Tuning a nanobody against a bacterial DUF1801 protein

A glutamate sits on a helix of this target, a bacterial DUF1801 domain-containing protein, and residues from both CDR1 and CDR2 of the starting nanobody gather around it. Every structure and binding outcome here is computed, not measured.

The target: METAAAFIDEKIRSLDDWRGVTLARMRQLIHEAEPEIVEEVKWRGTPVFSRGGIVCTGETYKSVIKLTLAKGAALPDPASLFNSSLEGNVRRAIDLHEGEKIDEAAVALNLAKKPKSR

The starting nanobody: QVQLVESGGGLVQPGGSLRLSCAASGITSDIYIMGWYRQAPGKQRELVARSLSSGITEYADSVKGRFTISRDNDKSTVYLQMNSLKPEDTAVYYCNIGVWNSDKGRLDPSWGQGTQVTVSS

Co-folded model of the target and the binder:
């Protein structure tokens, strides 16, 4: 079986447009925020980033890259980056669109903060 | 094979300044993180400063306002300007970089051999 890292590399490369570039950059920010993060692939192709449980996921859609923070509802979001999955009690997401200027420092800060666990 | 060469350490009086440099060679992948750690005798190694590819810099509380990290990506070199040095800054300072390892899907750390900084009258 191909490693999760190899699968994610191929997924990024095969997205021959803004989504590939965006997903690759988000992947980099995730690893910088949490150097011990582990890559997994779940649900038949979704990049998952875990440390003792899912921290975040990077989903690819036709017009959106969705970065979902598994415990995002418990995070401070000072830059108001969360714009999706707002109805739940636990998850929050950042939907990224073509042509948007991404506040990478704000994304990095949200990724670096860990929610309080039990 | 990644190699890190630190320089710029030495003996300095309290209130003095030193500039540390660390040059990386043998890099075959992207360098995401560049930084400095230190270890004083009998203490655990601690982060001093690091520079992320996003432009974020992070400092230990004990050095904020006195130390400044900078990096020269073209030369794969990271610097630490240390001003207003105190005896408690005495330690071996280690350069550290995080290089992307695509086979493992993670950052691999590489460490320098360390350079001694001694702040004493």
């Amino acid at each position: 079986m191909e490693t999760a890292a190899a699968f994610i590399d191929e997924k990024i490369r095969s997205l021959d447009d803004w989504r590939g570039v965006t997903l690759a950059r988000m992947r980099q920010l995730i690893h910088e925020a949490e150097p011990e993060i582990v890559e997994e692939v779940k649900w038949r192709g979704t990049p998952v980033f875990s440390r003792g449980g899912i921290v975040c996921t990077g989903e690819t859609y036709k017009s959106v890259i969705k970065l979902t923070l598994a415990k995002g509802a418990a995070l401070p979001d000072p830059a108001s980056l969360f714009n999706s999955s707002l109805e739940g009690n636990v998850r929050r997401a950042i939907d990224l669109h073509e042509g948007e200027k991404i506040d990478e420092a704000a994304v990095a800060l949200n990724l670096a903060k860990k929610p309080k666990s039990r | 094979q990644v190699q890190l060469v630190e320089s710029g350490g030495g003996l300095v009086q309290p209130g003095g300044s030193l500039r540390l440099s660390c040059a990386a060679s043998g890099i075959t992948s992207d360098i995401y993180i560049m930084g400095w750690y230190r270890q004083a005798p009998g203490k655990q190694r601690e982060l001093v400063a690091r520079s992320l590819s996003s432009g974020i810099t992070e400092y230990a509380d004990s050095v904020k306002g006195r130390f400044t990290i900078s990096r020269d990506n073209d030369k794969s070199t990271v610097y630490l300007q240390m001003n207003s040095l105190k005896p408690e800054d005495t330690a071996v300072y280690y350069c550290n970089i995080g290089v992307w390892n695509s086979d493992k899907g993670r950052l691999d750390p590489s460490w320098g051999q360390g350079t001694q900084v001694t702040v004493s009258s």

Numbering runs sequentially along each chain, with no antibody scheme. The glutamate is the target's Glu32. Each round mutates the best nanobody so far, called the template, and is judged against it.

The first round puts tyrosine in place of Trp100, a CDR3 residue resting against the target's Arg27 and His31. The change increases the nanobody's predicted affinity. Tyr100 keeps the His31 contact and hydrogen bonds to the target's Arg27 and Glu39, while the nanobody's Gly105 pairs backbone to backbone with Glu39. The hydroxyl probably suits these charged neighbors, and the variant becomes the template.

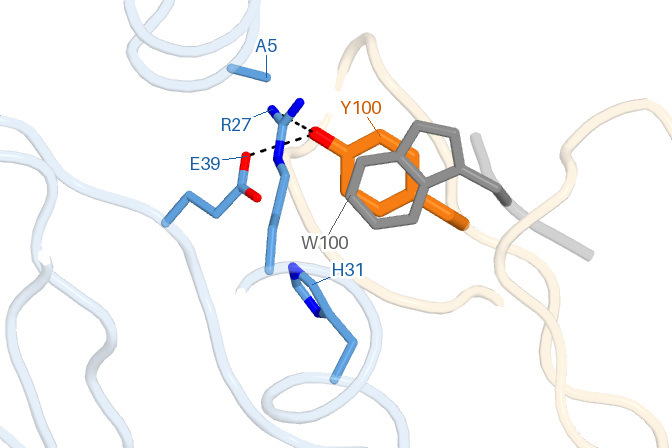
Tyrosine (orange) in place of Trp100 (gray), with the target's Arg27, His31 and Glu39 (blue). Here and below, any dashes link polar atoms that lie close in one sampled model; the text counts only contacts that most of the models share.

Next come asparagine in place of Leu52, which lies against the target's Glu32 from CDR2, and glutamine in place of Pro109, a CDR3 residue with no lasting contact. The modelled grip is tighter. Asn52 stays against Glu32, Gln109 grazes the target's Pro35, and the nanobody's Ser54 gains a hydrogen bond to Arg25. Either mutation could be responsible, and both carry forward.

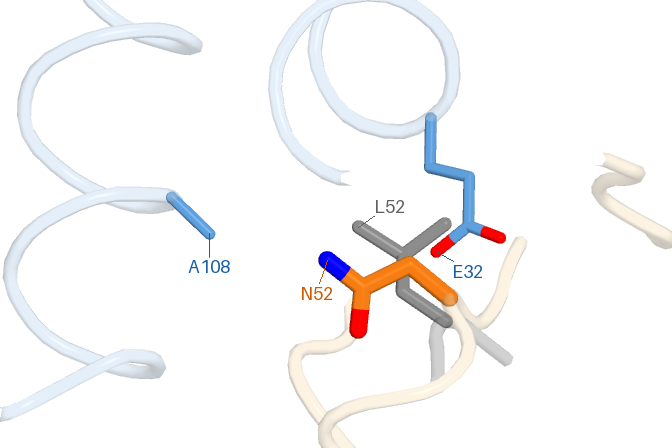
Asparagine in place of Leu52, with the target's Glu32 and Ala108.

In CDR3, serine goes in place of Asp103, arginine in place of Gly105 and lysine in place of Arg106. The originals respectively brush the target's Thr3, pair with Glu39 and lean on Val38. Predicted binding is greatly diminished. The nanobody finds no reliable placement, perhaps because arginine crowds the backbone pairing, though no mutation is tested alone.

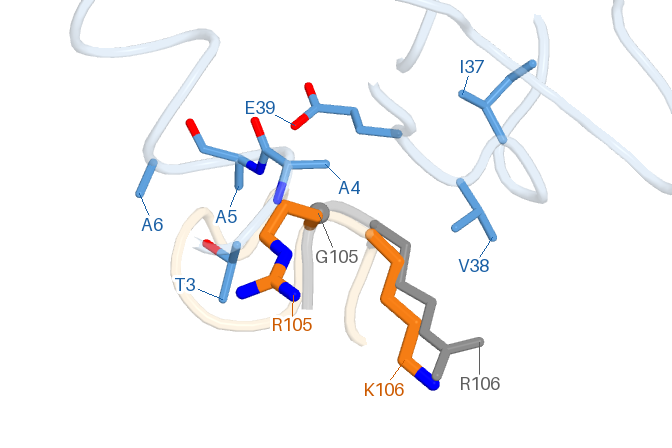
Arginine in place of Gly105 and lysine in place of Arg106, overlaid on the template's pose with the target's Val38 and Glu39.

Another CDR3 round puts leucine in place of Tyr100, arginine in place of Ser102 and tyrosine in place of Gly105. Tyr100 and Gly105 both hydrogen bond to the target's Glu39, and Ser102 skims Thr3 and Ala5. When these enter the template, predicted binding is sharply weakened. No dependable complex emerges; losing the hydroxyl and enlarging the glycine are both plausible causes.

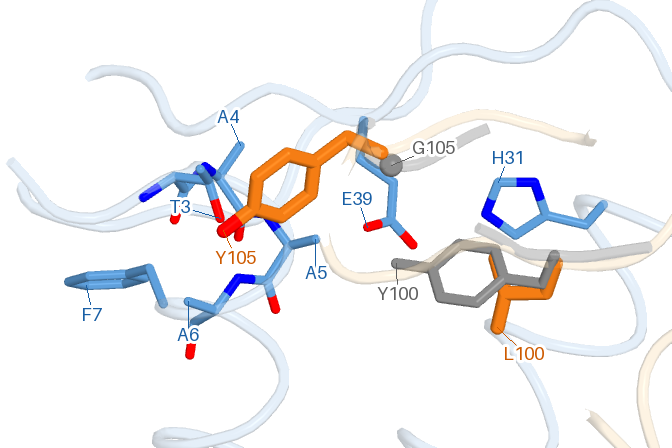
Leucine in place of Tyr100 and tyrosine in place of Gly105, overlaid on the template's pose with the target's His31 and Glu39.

Then comes tryptophan in place of Tyr100, the hydrogen-bonding partner of the target's Arg27 and Glu39. With this reversal, the nanobody is expected to bind far less tightly. Its position becomes uncertain, suggesting that this template depends on tyrosine's bonds.

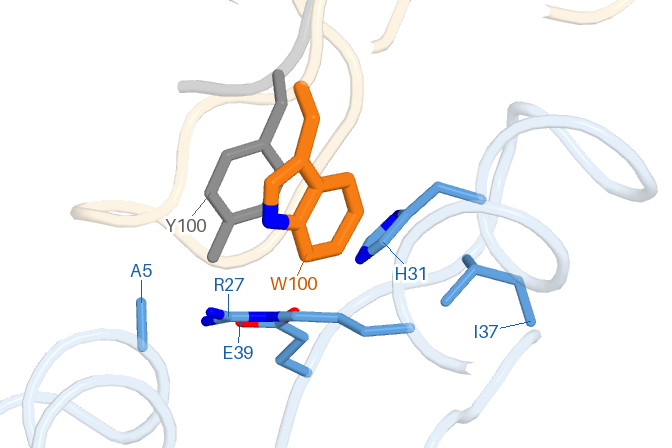
Tryptophan in place of Tyr100, overlaid on the template's pose with the target's Arg27, His31 and Glu39.

Lysine in place of Asn52, beside the target's Glu32, arrives with glutamine in place of Leu107, which covers His31 and Pro35 from CDR3. The variant is predicted to engage the target much less strongly. It has no settled pose. Lysine may be too long, or glutamine too polar to lie against those rings.

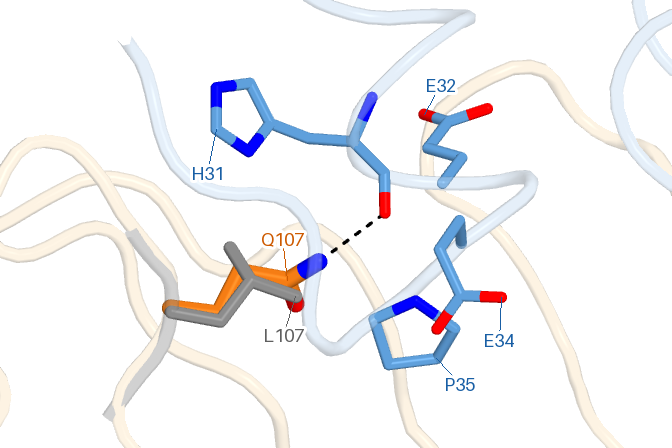
Glutamine in place of Leu107, with the target's His31 and Pro35.

The next mutation is asparagine in place of Tyr100, which spans the target's Arg27, His31 and Glu39. Predicted affinity decreases steeply, and no trustworthy pose remains. Asparagine can hydrogen bond, but probably lacks the reach and ring surface used here.

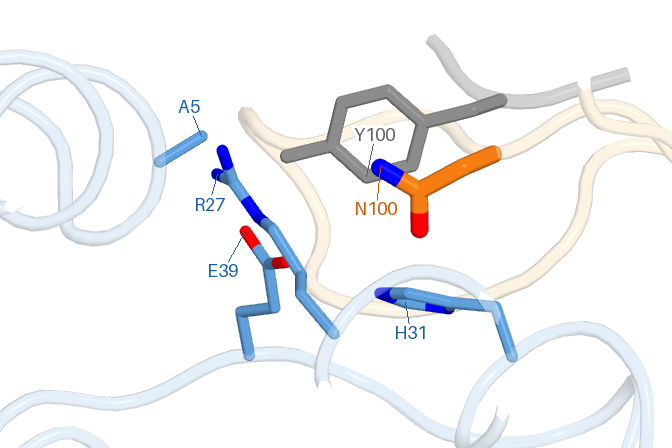
Asparagine in place of Tyr100, overlaid on the template's pose with the target's Arg27, His31 and Glu39.

Arginine in place of that same Tyr100 is paired with tyrosine in place of Asp103, which just reaches the target's Thr3. The modelled grip is looser. The nanobody docks differently: Arg100 meets the target's Gln28 and forms a salt bridge with Glu32, while Tyr103 grazes Ile12 and Ala24. The new charge pair apparently cannot make up for the old arrangement.

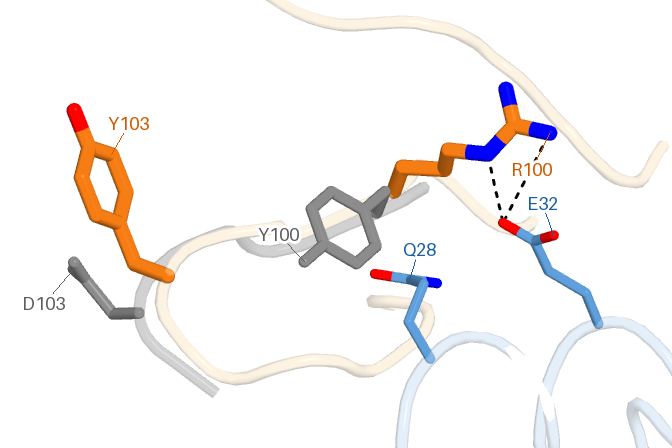
Arginine in place of Tyr100 and tyrosine in place of Asp103, with the old nanobody overlaid on the new pose by the target's Gln28 and Glu32.

In CDR2, isoleucine goes in place of Glu58, which has no consistent target contact. Predicted binding is enhanced. Ile58 lightly touches the target's Leu109 and Ala112, a nonpolar patch that likely prefers hydrocarbon to charge. The nanobody's Arg50 and Asn52 gain hydrogen bonds to the Ala33 backbone and Glu32 respectively, though Ser53 loses its backbone bond to Glu32. This becomes the template.

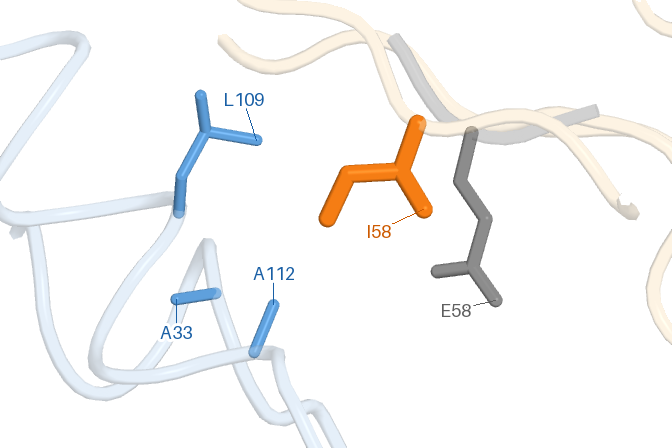
Isoleucine in place of Glu58, with the target's Ala33, Leu109 and Ala112.

Now isoleucine goes in place of Arg50, which bonds to the target's Ala33 and rests on Pro35, and tyrosine in place of Asn52, bonded to Glu32. When both are introduced, predicted binding is severely weakened. The pose is unresolved, and either a lost hydrogen bond or tyrosine's bulk could be why.

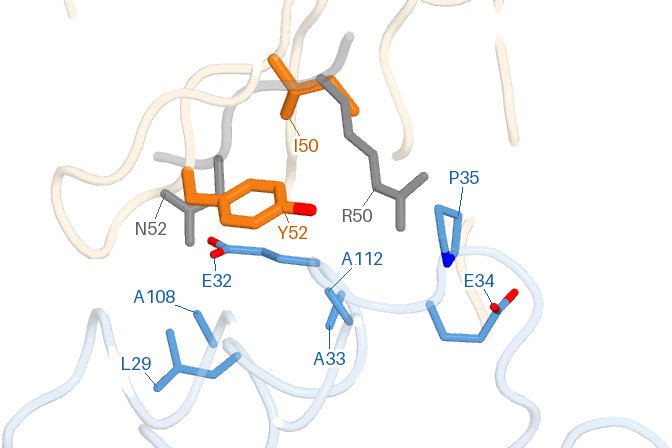
Isoleucine in place of Arg50 and tyrosine in place of Asn52, with the target's Glu32, Ala33 and Pro35.

Valine in place of Gly105 and asparagine in place of Arg106 alter the residues meeting the target's Glu39 and Val38. With them, the nanobody is expected to bind much less tightly. No clear placement emerges. Glycine may be needed for close backbone approach, although it is never changed alone.

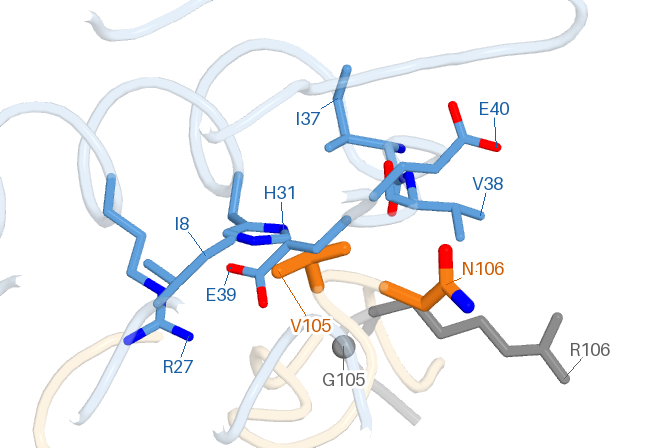
Valine in place of Gly105 and asparagine in place of Arg106, overlaid on the template's pose with the target's Val38 and Glu39.

The following round combines histidine in place of Tyr32 in CDR1, leucine in place of Asn52 and tryptophan in place of Tyr100. Tyr32 grazes the target's Glu32, Asn52 bonds to it, and Tyr100 bonds to Arg27 and Glu39. The variant is predicted to engage the target more strongly, and becomes the template.

His32 now nestles against the target's Gln28 and Glu32, Leu52 against Glu32, and Trp100 against His31. The bonds to Glu39 disappear, but the nanobody's Ser53 regains its backbone bond to Glu32, and framework Asp61 forms a salt bridge with the target's Lys113, despite the nanobody's like-charged Lys64 nearby. No single mutation can take the credit, but tryptophan's value seems to depend on the rest of the nanobody.

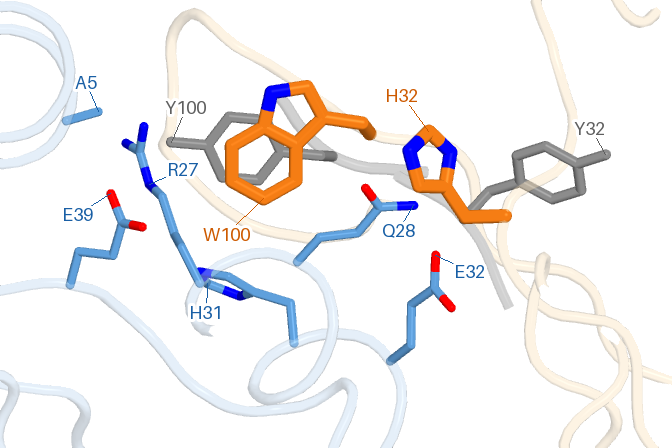
Tryptophan in place of Tyr100 and histidine in place of Tyr32, with the target's Gln28, His31 and Glu32.

Tyrosine in place of Trp100, which lies on the target's His31, comes with tryptophan in place of Gln109, which lies on Pro35. Predicted affinity decreases sharply. Tyr100 recovers its bonds to Arg27 and Glu39 and Trp109 still meets Pro35, but the nanobody's His32 leaves Glu32. That separation may matter, though the contacts hardly explain so large a drop.

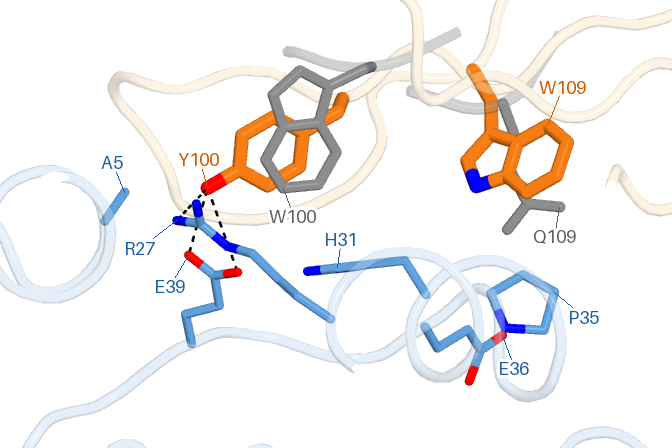
Tyrosine in place of Trp100 and tryptophan in place of Gln109, with the target's Arg27, His31, Pro35 and Glu39.

Arginine then goes in place of Leu52, next to the target's Glu32. The modelled grip is far looser, with no reliable pose. Opposite charges look inviting, but this spot seems better suited to compact, neutral leucine or asparagine.

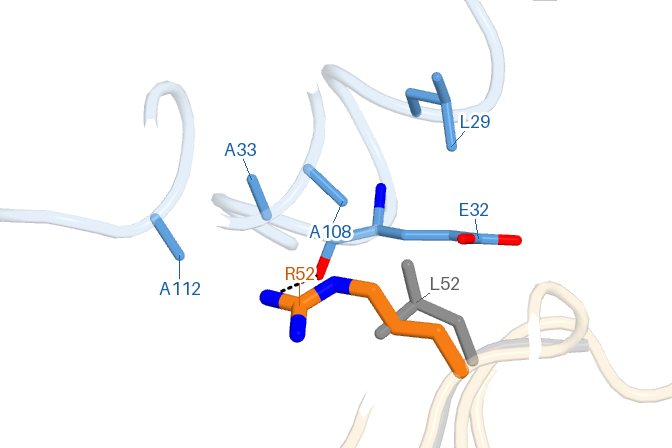
Arginine in place of Leu52, with the target's Leu29, Glu32 and Ala108.

Next is phenylalanine in place of Arg50, the partner of the target's Ala33 backbone and Pro35. Predicted binding is heavily diminished, and the placement is uncertain. Like isoleucine earlier, phenylalanine has no side-chain hydrogen bond donor, which likely matters here.

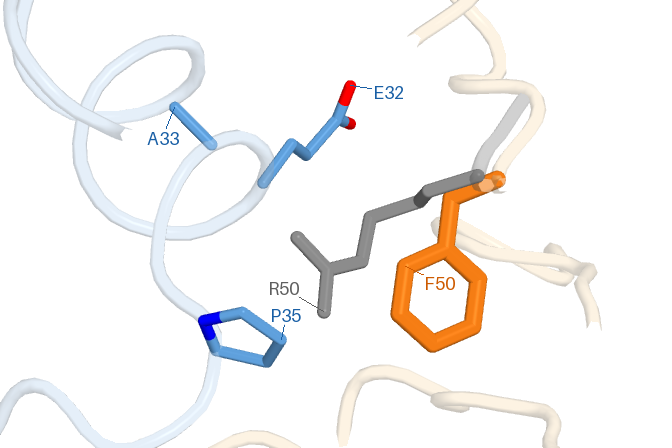
Phenylalanine in place of Arg50, overlaid on the template's pose with the target's Ala33 and Pro35.

Methionine goes in place of Arg106, now only brushing the target's His31, Ile37 and Val38. Predicted binding is essentially unchanged, so the template stays. Met106 settles against Val38, while the nanobody's Asp61 and Lys64 both part from Lys113. Arginine's charge appears dispensable at this position.

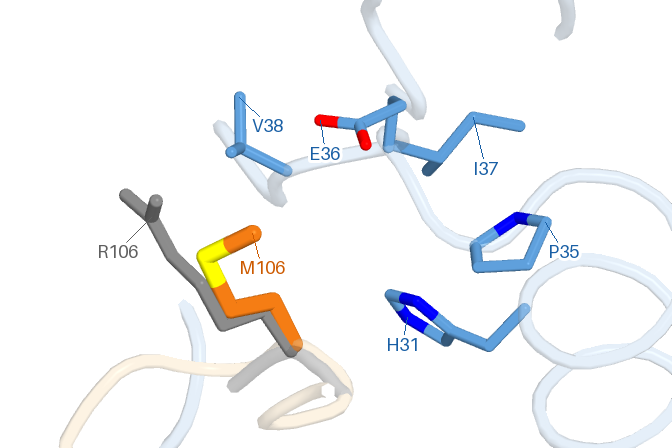
Methionine in place of Arg106, with the target's His31, Ile37 and Val38.

Another round puts phenylalanine in place of Leu52, leucine in place of Ile58 and threonine in place of Arg106. Leu52 touches the target's Glu32, Ile58 covers Ala33, Leu109 and Ala112, and Arg106 skims Val38 and its neighbors. The nanobody is expected to bind far less tightly. Phe52 reaches additional target alanines, but Leu58 only grazes its patch, Thr106 makes no lasting contact, and the Asp61 salt bridge is lost. The larger ring may displace the rest of CDR2, though it is not tested alone.

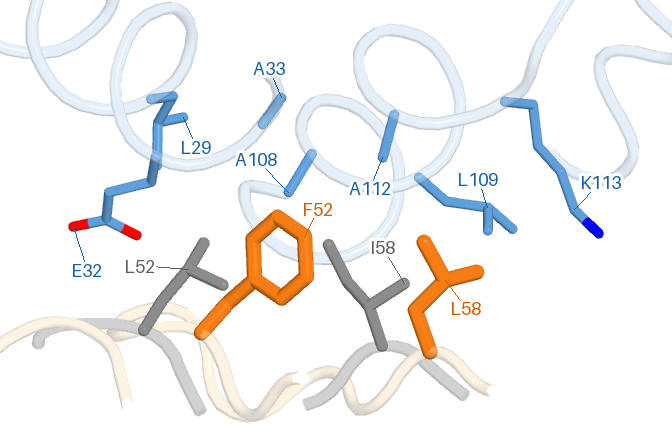
Phenylalanine in place of Leu52 and leucine in place of Ile58, with the target's Glu32, Ala33, Leu109 and Ala112.

The best design is therefore the template made by introducing His32 and restoring Leu52 and Trp100. It differs from the start only at His32, Ile58 and Gln109, yet is predicted to bind far better, with a confidently modelled interface.

Its sequence: QVQLVESGGGLVQPGGSLRLSCAASGITSDIHIMGWYRQAPGKQRELVARSLSSGITIYADSVKGRFTISRDNDKSTVYLQMNSLKPEDTAVYYCNIGVWNSDKGRLDQSWGQGTQVTVSS

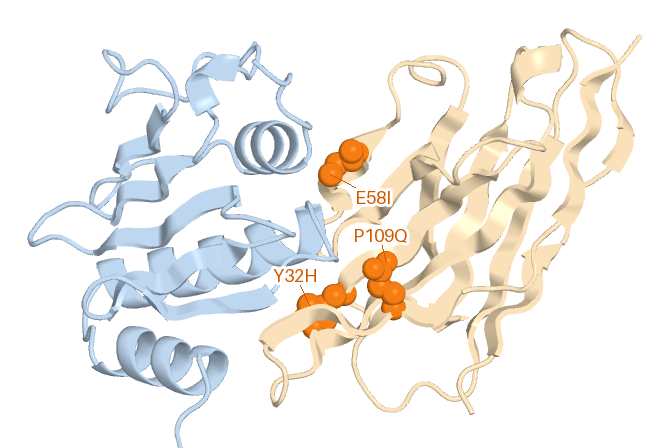
The final complex, with the target pale blue, the nanobody pale orange and side chains that differ from the start as orange spheres.

The predictions favor a binder that surrounds the target's Glu32 with neutral side chains: His32, Ile33, a compact residue at 52, and Ser53, which hydrogen bonds to both Glu32 and Gln28. They favor Arg50 as a donor to the target's Ala33 backbone, and nonpolar Ile58 over Ala33, Leu109 and Ala112. The target's His31 is best met by an aromatic ring at nanobody position 100, tyrosine or tryptophan depending on context, with Leu107 bridging to Pro35. The predictions argue against long, positively charged residues at nanobody position 52, hydrophobic replacements for Arg50 and nonaromatic residues at 100. Rings at 52 and replacements for Gly105 also look risky, although that evidence comes only from combined mutations.